Biochemist: The target is bacterial shikimate kinase: MKKIFLIGMTGAGKTTIGKLLAENINKDFEDLDETVERKYALSIKDIFSKYGEVRFREAESDALMNSSGDIISCGGGIILNKKNRDYIKKGLSFFLNVDLAELEKRLRYQKNRPLLNNANLKETLASLWEKRENIYLQTADHVISVKDGSPKEIMKKISGYIK

The starting minibinder is: SMSLEELIKLAEDKVQELVNVIRNYLENSDDGDAMENALKEAIGIAKEIIDVIKKILNSPDITEKQRKYYELLLEEFEDVLKFLKMMMGV

The predicted pose of the binder on its target:
């Protein structure tokens, strides 16, 4: 069976949904962030703080490429590295897309901001978000909106793509 | 040691710097590795903006109208910082 990768931002439910999927199809689940944390005996936050982003990104890539699970939950920033994206594309990948309504609400509210918070910043941040989302879309085989249901319902949608 | 007016100018300059960093990435790159570097720099600038706004809020010369404005702006840049960190995956 091809490895199954769950990608998406923190809070997309990757680990919860991944565990449900692995149980449902009787396969092994692996959370890459937990694999890295076990290797260093530190939280991701503390690894980043103590060793810096370069060391964390190297550890993340190593964990990805040496992963032993069948269903792999990937960190939110894992797709920023092309080598990681190329590896993920060899398997079957699902982008668990977080509902943009919350982010749009924050951005809309900001458009009535004072002069110091120049209108160009809001527009520039929206463009940056869109470009990041496109990286997920170009990497993933399937896009699943997490607003579409409970974790169990989303797991069932994913299992329908696994034959 | 910086006057209220100097702090306000500094905050404005830092906001323009933040816009420029992100815009330069958007205009010159499609690469995810370059996005991570741009995010790192943007996060740094956002933290500096927050620090300058806190100094503005602590200025003895601040008016009540300015205080309300910069309190709102502080919340806004704390949200911007959170947003940038979320995009970086940390």
């Amino acid at each position: 069976m091809k490895k199954i990768f769950l990608i998406g931002m923190t809070g997309a439910g990757k680990t919860t949904i991944g565990k449900l999927l692995a149980e449902n199809i009787n396969k092994d689940f692996e959370d890459l962030d937990e694999t890295v944390e076990r290797k260093y005996a530190l939280s991701i936050k503390d690894i980043f703080s103590k060793y810096g982003e370069v060391r964390f990104r190297e550890a993340e890539s190593d964990a990805l490429m040496n992963s032993s699970g069948d269903i792999i939950s990937c960190g939110g920033g894992i797709i920023l590295n092309k080598k990681n994206r190329d590896y993920i594309k060899k398997g079957l990948s699902f982008f668990l897309n977080v509902d943009l309504a919350e982010l749009e609400k924050r951005l809309r509210y900001q458009k009535n901001r004072p002069l110091l918070n120049n209108a160009n910043l809001k527009e520039t941040l929206a463009s940056l978000w869109e470009k990041r989302e496109n990286i997920y879309l170009q990497t993933a085989d399937h896009v699943i909106s997490v607003k579409d249901g409970s974790p169990k319902e989303i797991m069932k949608k994913i299992s329908g793509y696994i034959k | 040691s910086m006057s209220l007016e100097e702090l306000i100018k500094l905050a404005e300059d830092k906001v323009q710097e933040l816009v420029n960093v992100i815009r330069n990435y958007l205009e010159n790159s499609d690469d995810g590795d370059a996005m991570e570097n741009a995010l790192k720099e943007a996060i740094g600038i956002a933290k500096e903006i927050i620090d300058v706004i806190k100094k503005i809020l602590n200025s003895p010369d601040i008016t009540e109208k300015q205080r309300k404005y910069y309190e709102l702006l502080l919340e806004e840049f704390e949200d911007v910082l959170k947003f940038l960190k979320m995009m970086m995956g940390v």

Structural biologist: All structures and binding outcomes here are computed predictions, judged by a model's score rather than measured.

Biochemist: What does D33→E/E36→L do to the binder?

Structural biologist: It is predicted to be neutral, so the parent sequence stays. Position 33 keeps its backbone hydrogen bond with target L80. Leucine 36 loses the salt bridge to target R57 but adds packing against target E53, perhaps compensating.

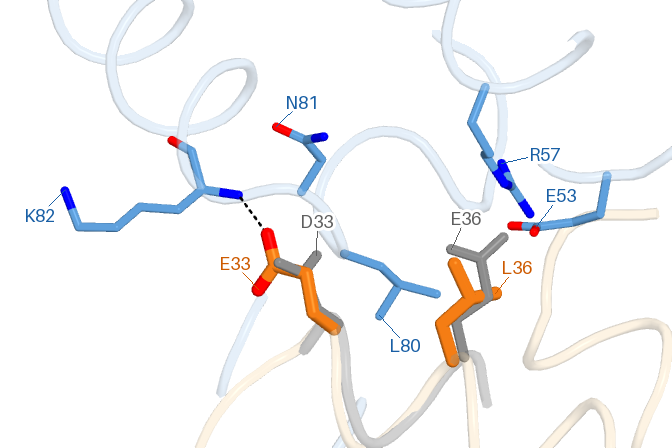
D33→E/E36→L near target E53, R57 and L80, with old side chains gray, new ones orange and target residues blue. In every panel, a dashed line is a polar contact in that particular model; the discussion ignores those that don't recur across predictions.

Biochemist: And V19→G/Y25→L/K40→Y?

Structural biologist: That mutant is far inferior by the score. The original residues touched target N120 and L121, L128 and K131, and E53, respectively. Glycine may weaken the first helix, but no reliable complex emerges to explain the result.

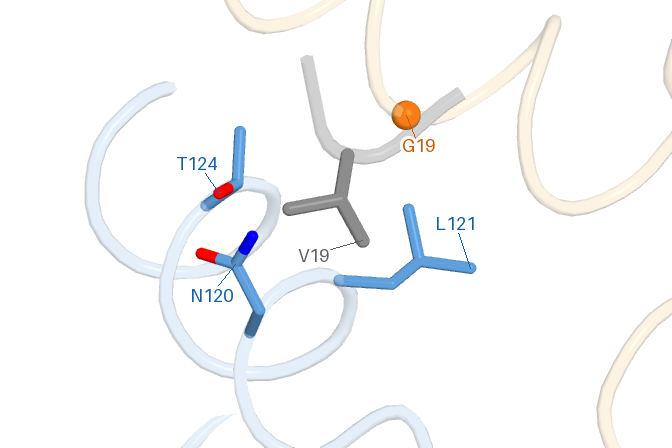
V19→G beside target N120, L121 and T124.

Biochemist: What about Y25→D/K40→N/V90→L?

Structural biologist: It is predicted to be damaging. Aspartate 25 forms a salt bridge with target K131 but gives up tyrosine's packing against target L128, a possible cause. Asparagine 40 hydrogen-bonds to target E53, and leucine 90 still meets target F48.

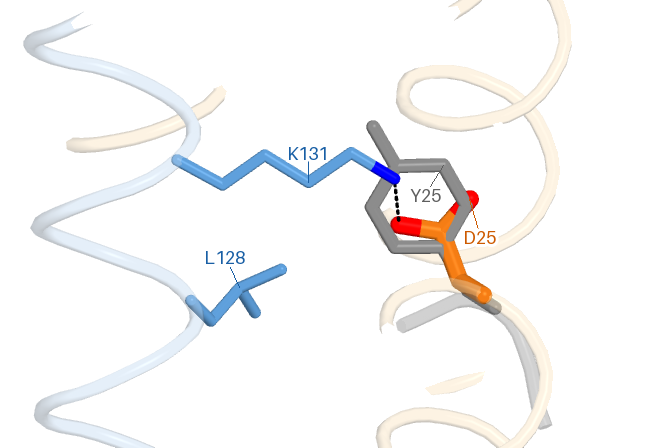
Y25→D beside target L128 and K131.

Biochemist: How does G32→P/M35→E fare?

Structural biologist: It is superior by the score and becomes the parent sequence. Proline, which often suits a helix's beginning, rests against target L80, which glycine only grazed. Glutamate 35 trades methionine's broad packing for a salt bridge with target R132. Either substitution could be responsible.

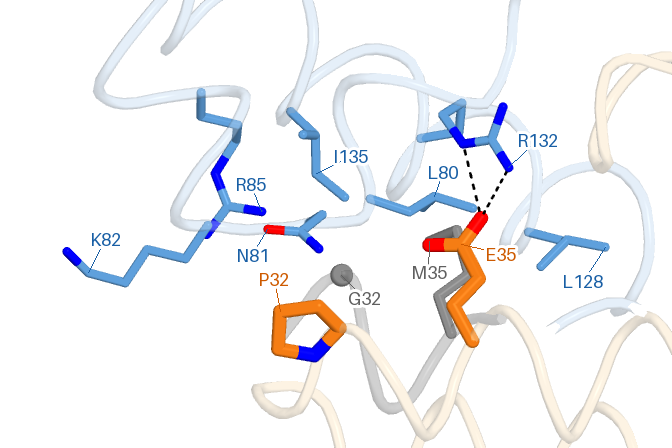
G32→P/M35→E near target L80, R132 and I135.

Biochemist: What happens with V19→P/M87→I?

Structural biologist: The prediction is severe damage, which the contacts hardly explain. Isoleucine 87 keeps methionine's target partners, and proline 19 still meets target N120 and L121. Proline inside the first helix may disrupt its backbone hydrogen bonding.

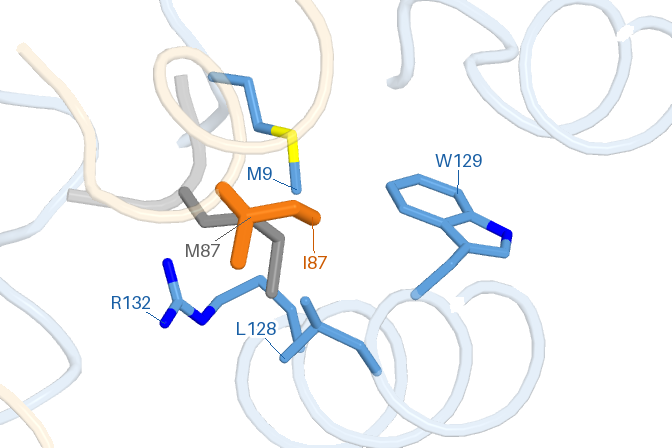
M87→I among target M9, L128, W129 and R132.

Biochemist: And L39→F/D79→A?

Structural biologist: This is far inferior by the score. Both original residues only brushed the target. Phenylalanine now presses against target L128, while alanine grazes target L103. The bulky ring may shift the second helix, since binder K40 loses its salt bridge to target E53.

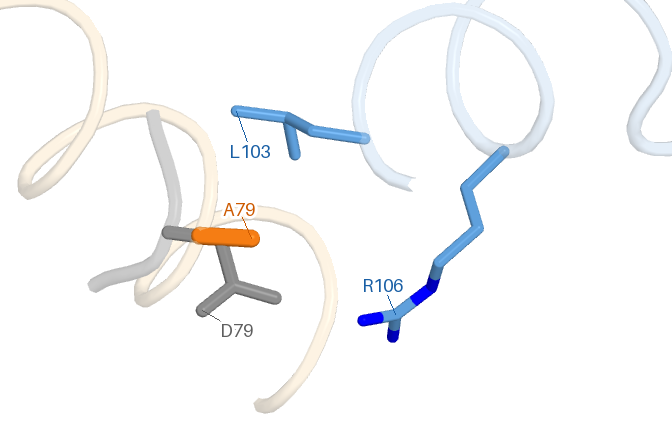
D79→A near target L103 and R106.

Biochemist: What comes of I22→F/E76→R/G89→V?

Structural biologist: It is predicted to be very damaging. Position 22 keeps its partners, and valine 89 gains contact with target T10 and G77. Arginine 76 leaves target R113 and P114 for L116, possibly through charge repulsion, though its effect isn't isolated.

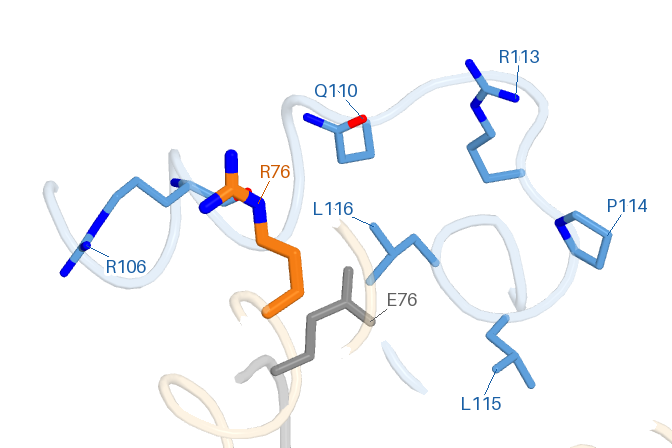
E76→R near target R113, P114 and L116.

Biochemist: How about E35→A/F77→W?

Structural biologist: By the score, it is inferior. Tryptophan 77 adds contact with target L115, but alanine 35 cannot form the salt bridge to target R132. That suggests the glutamate is useful, although tryptophan's bulk could also hurt.

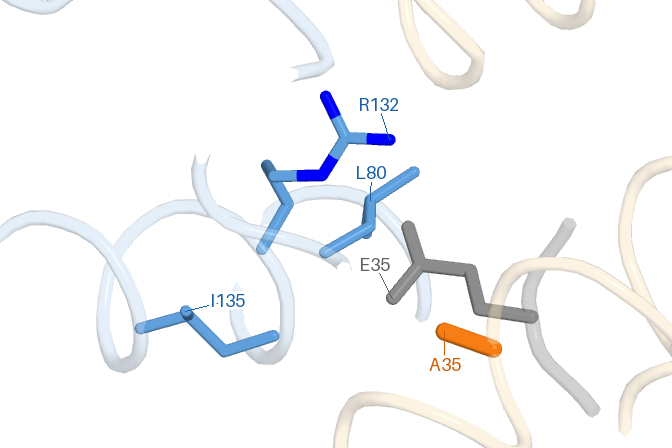
E35→A near target L80, R132 and I135.

Biochemist: And Y25→F/E36→F/F83→L?

Structural biologist: The combination is predicted to be damaging. Position 25 packs as before. Phenylalanine 36 reaches target F48 and E53 but sacrifices the salt bridge with target R57, while the smaller leucine 83 loses target L125. Either loss might matter.

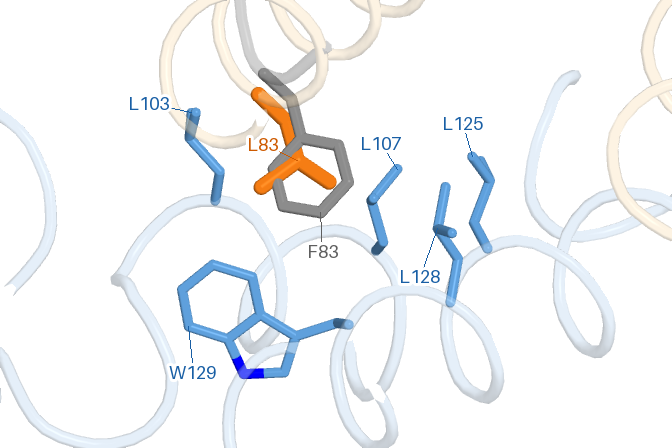
F83→L near target L103 and L125.

Biochemist: What does Y25→L/M88→F give?

Structural biologist: A far inferior mutant by the score. Leucine 25 retains target L128 but loses K131, while phenylalanine 88 keeps methionine's contacts and adds target E53. Every mutant lacking a ring at 25 has fared poorly, though always with other substitutions present.

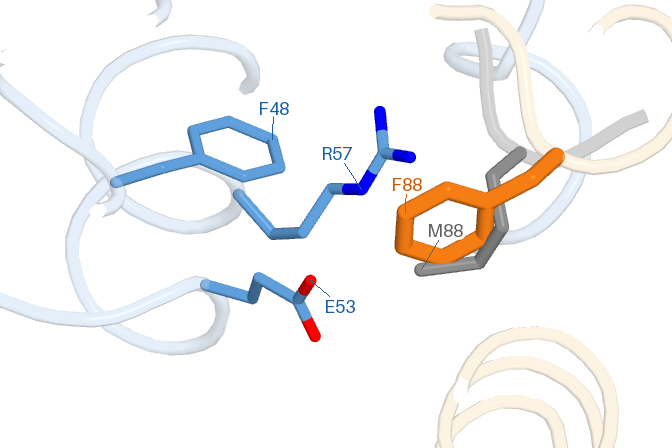
M88→F beside target F48, E53 and R57.

Biochemist: And V19→S/L26→W/E76→I?

Structural biologist: These are predicted to be strongly damaging. Serine 19 shifts from target N120 and L121 to A119, and tryptophan 26 loses target L128. Isoleucine 76 moves from target R113 and P114 to Q110 and L116. The first helix plausibly needs its hydrophobic contacts.

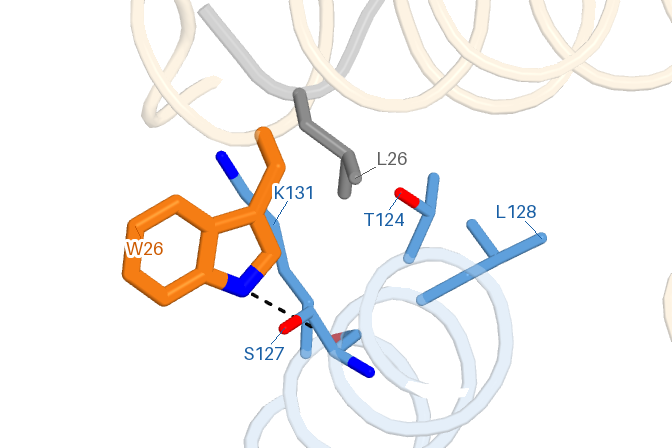
L26→W near target S127, L128 and K131.

Biochemist: How does R23→L/M87→Y compare?

Structural biologist: It is far inferior by the score. Leucine 23 cannot make arginine's hydrogen bonds to target N120 and T124. Tyrosine 87 hydrogen-bonds to the backbone of target L128 but loses W129; a rigid ring may fit there less well than flexible methionine.

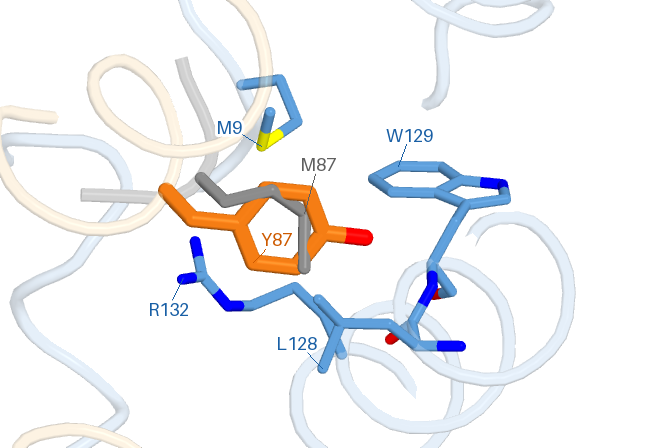
M87→Y among target M9, L128, W129 and R132.

Biochemist: What about R23→S/E76→I?

Structural biologist: It is predicted to be tolerated, without gain, so the parent sequence stays. Position 23 loses its hydrogen bonds, and 76 leaves target R113 and P114. Those contacts seem dispensable, pointing suspicion toward positions 19, 26 and 87 in the previous two mutants.

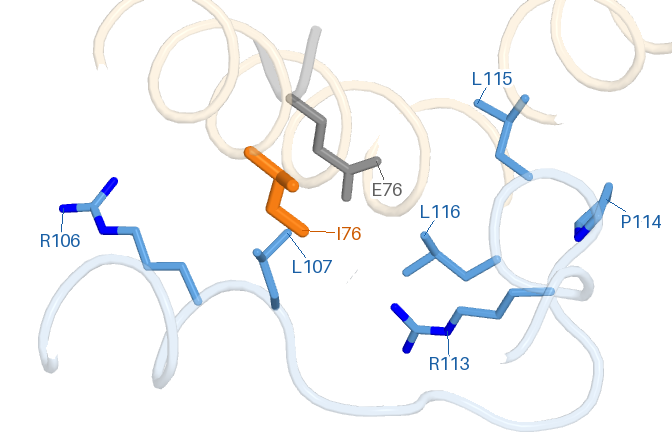
E76→I near target R106, L107, R113 and P114.

Biochemist: And K40→N/E76→M/M88→W?

Structural biologist: That is inferior by the score. Methionine 76 finds target L107, Q110 and L116, but asparagine 40 loses the salt bridge with target E53. Tryptophan 88 meets that glutamate instead of target F48 and R57. The losses may outweigh the new packing.

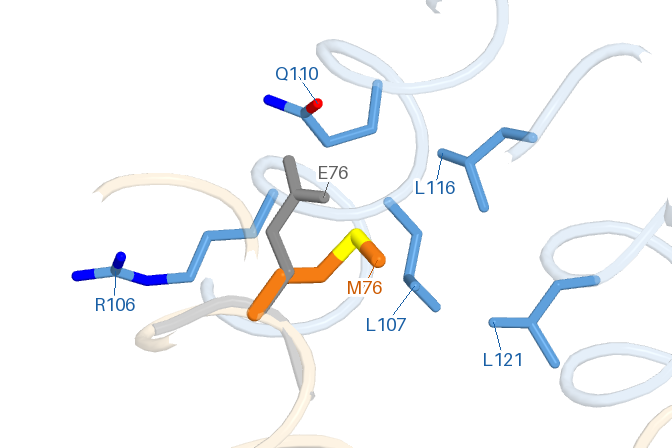
E76→M near target L107, Q110 and L116, with the old binder overlaid on the new pose.

Biochemist: What happens with K85→E/V90→I?

Structural biologist: The pair is predicted to be advantageous and joins the parent sequence. Lysine 85 had no stable partner, whereas glutamate pairs with the opposite charge of target K45. The larger isoleucine 90 keeps target F48 and also reaches I44. Both may contribute.

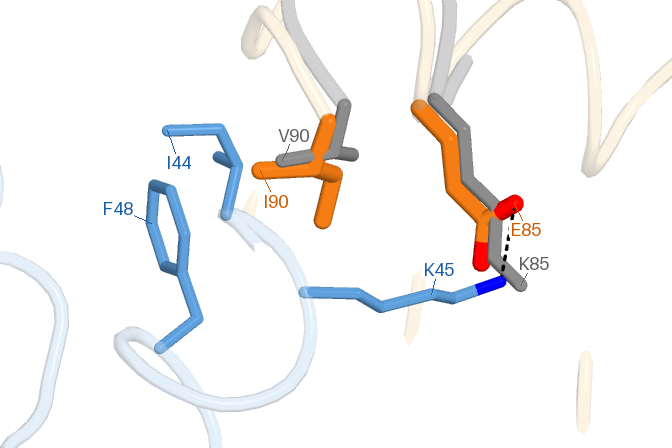
K85→E/V90→I beside target I44, K45 and F48.

Biochemist: And D30→N/D79→G?

Structural biologist: The score is essentially unchanged, and neither substitution is kept. Position 30 has no lasting target contact either way. Glycine 79 removes a salt bridge with target R106, which apparently contributes little.

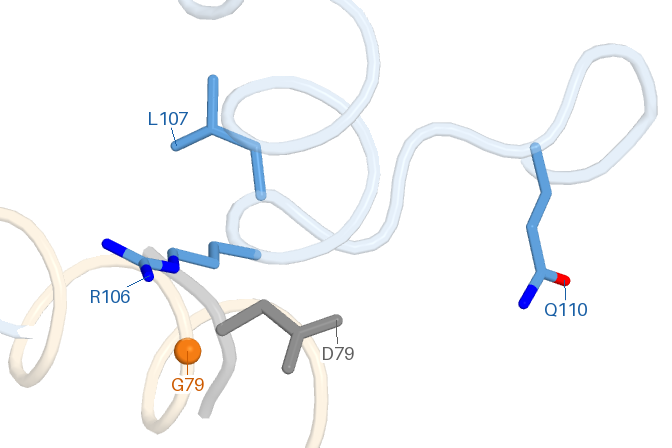
D79→G near target R106, L107 and Q110.

Biochemist: How about R23→Q/D33→E/L73→V?

Structural biologist: It is superior by the score, and all three are kept. Glutamine 23 hydrogen-bonds to target T124 and valine 73 nestles against target L116, where their predecessors had only glancing contact. Glutamate 33 exchanges a salt bridge with target R85 for hydrogen bonds to the backbone of target L80 and K82. The credit cannot be divided.

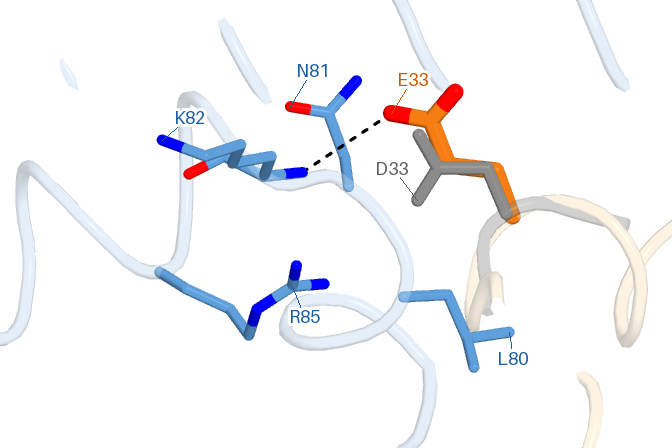
D33→E near target L80, N81, K82 and R85.

Biochemist: Which design is best overall?

Structural biologist: That one, carrying G32→P/M35→E, K85→E/V90→I and R23→Q/D33→E/L73→V. It is far superior to the start by the score, with a confidently predicted interface.

Its sequence is: SMSLEELIKLAEDKVQELVNVIQNYLENSDDPEAEENALKEAIGIAKEIIDVIKKILNSPDITEKQRKYYELVLEEFEDVLKFLEMMMGI

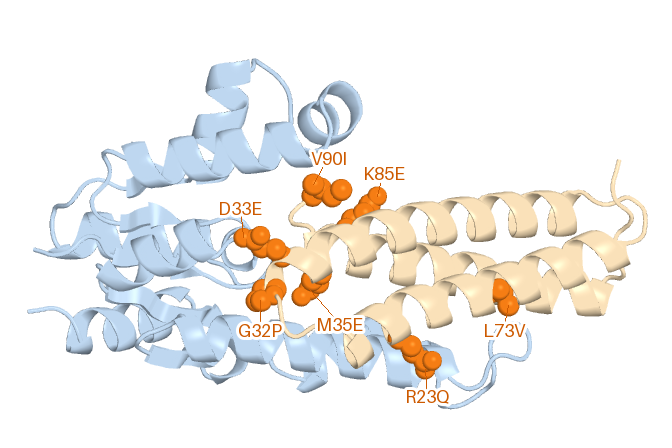
The final complex, with the target pale blue, the binder pale orange and side chains differing from the start as orange spheres.

Biochemist: So what does this target want from a binder?

Structural biologist: The predictions favor a hydrophobic center. Binder L18, V19, I22, Y25 and L26 cover the target helix running through L121, L128 and K131. Binder V73, F77, V80 and F83 meet target L116, L121, L125 and L103. Flexible methionines suit positions 87 and 88, and isoleucine 90 spans target I44 and F48.

Around that center, they favor complementary charges: binder glutamates 35, 36 and 85 facing target R132, R57 and K45, and binder K40 facing target E53. Binder Q23 and E33 add hydrogen bonds, while positions 23, 30, 76 and 79 tolerate some change.

They disfavor mutants with glycine, proline or serine at 19, no aromatic ring at 25, or bulky rings at 22, 26, 39, 87 or 88. Those substitutions all came with others, so each warning is an inference.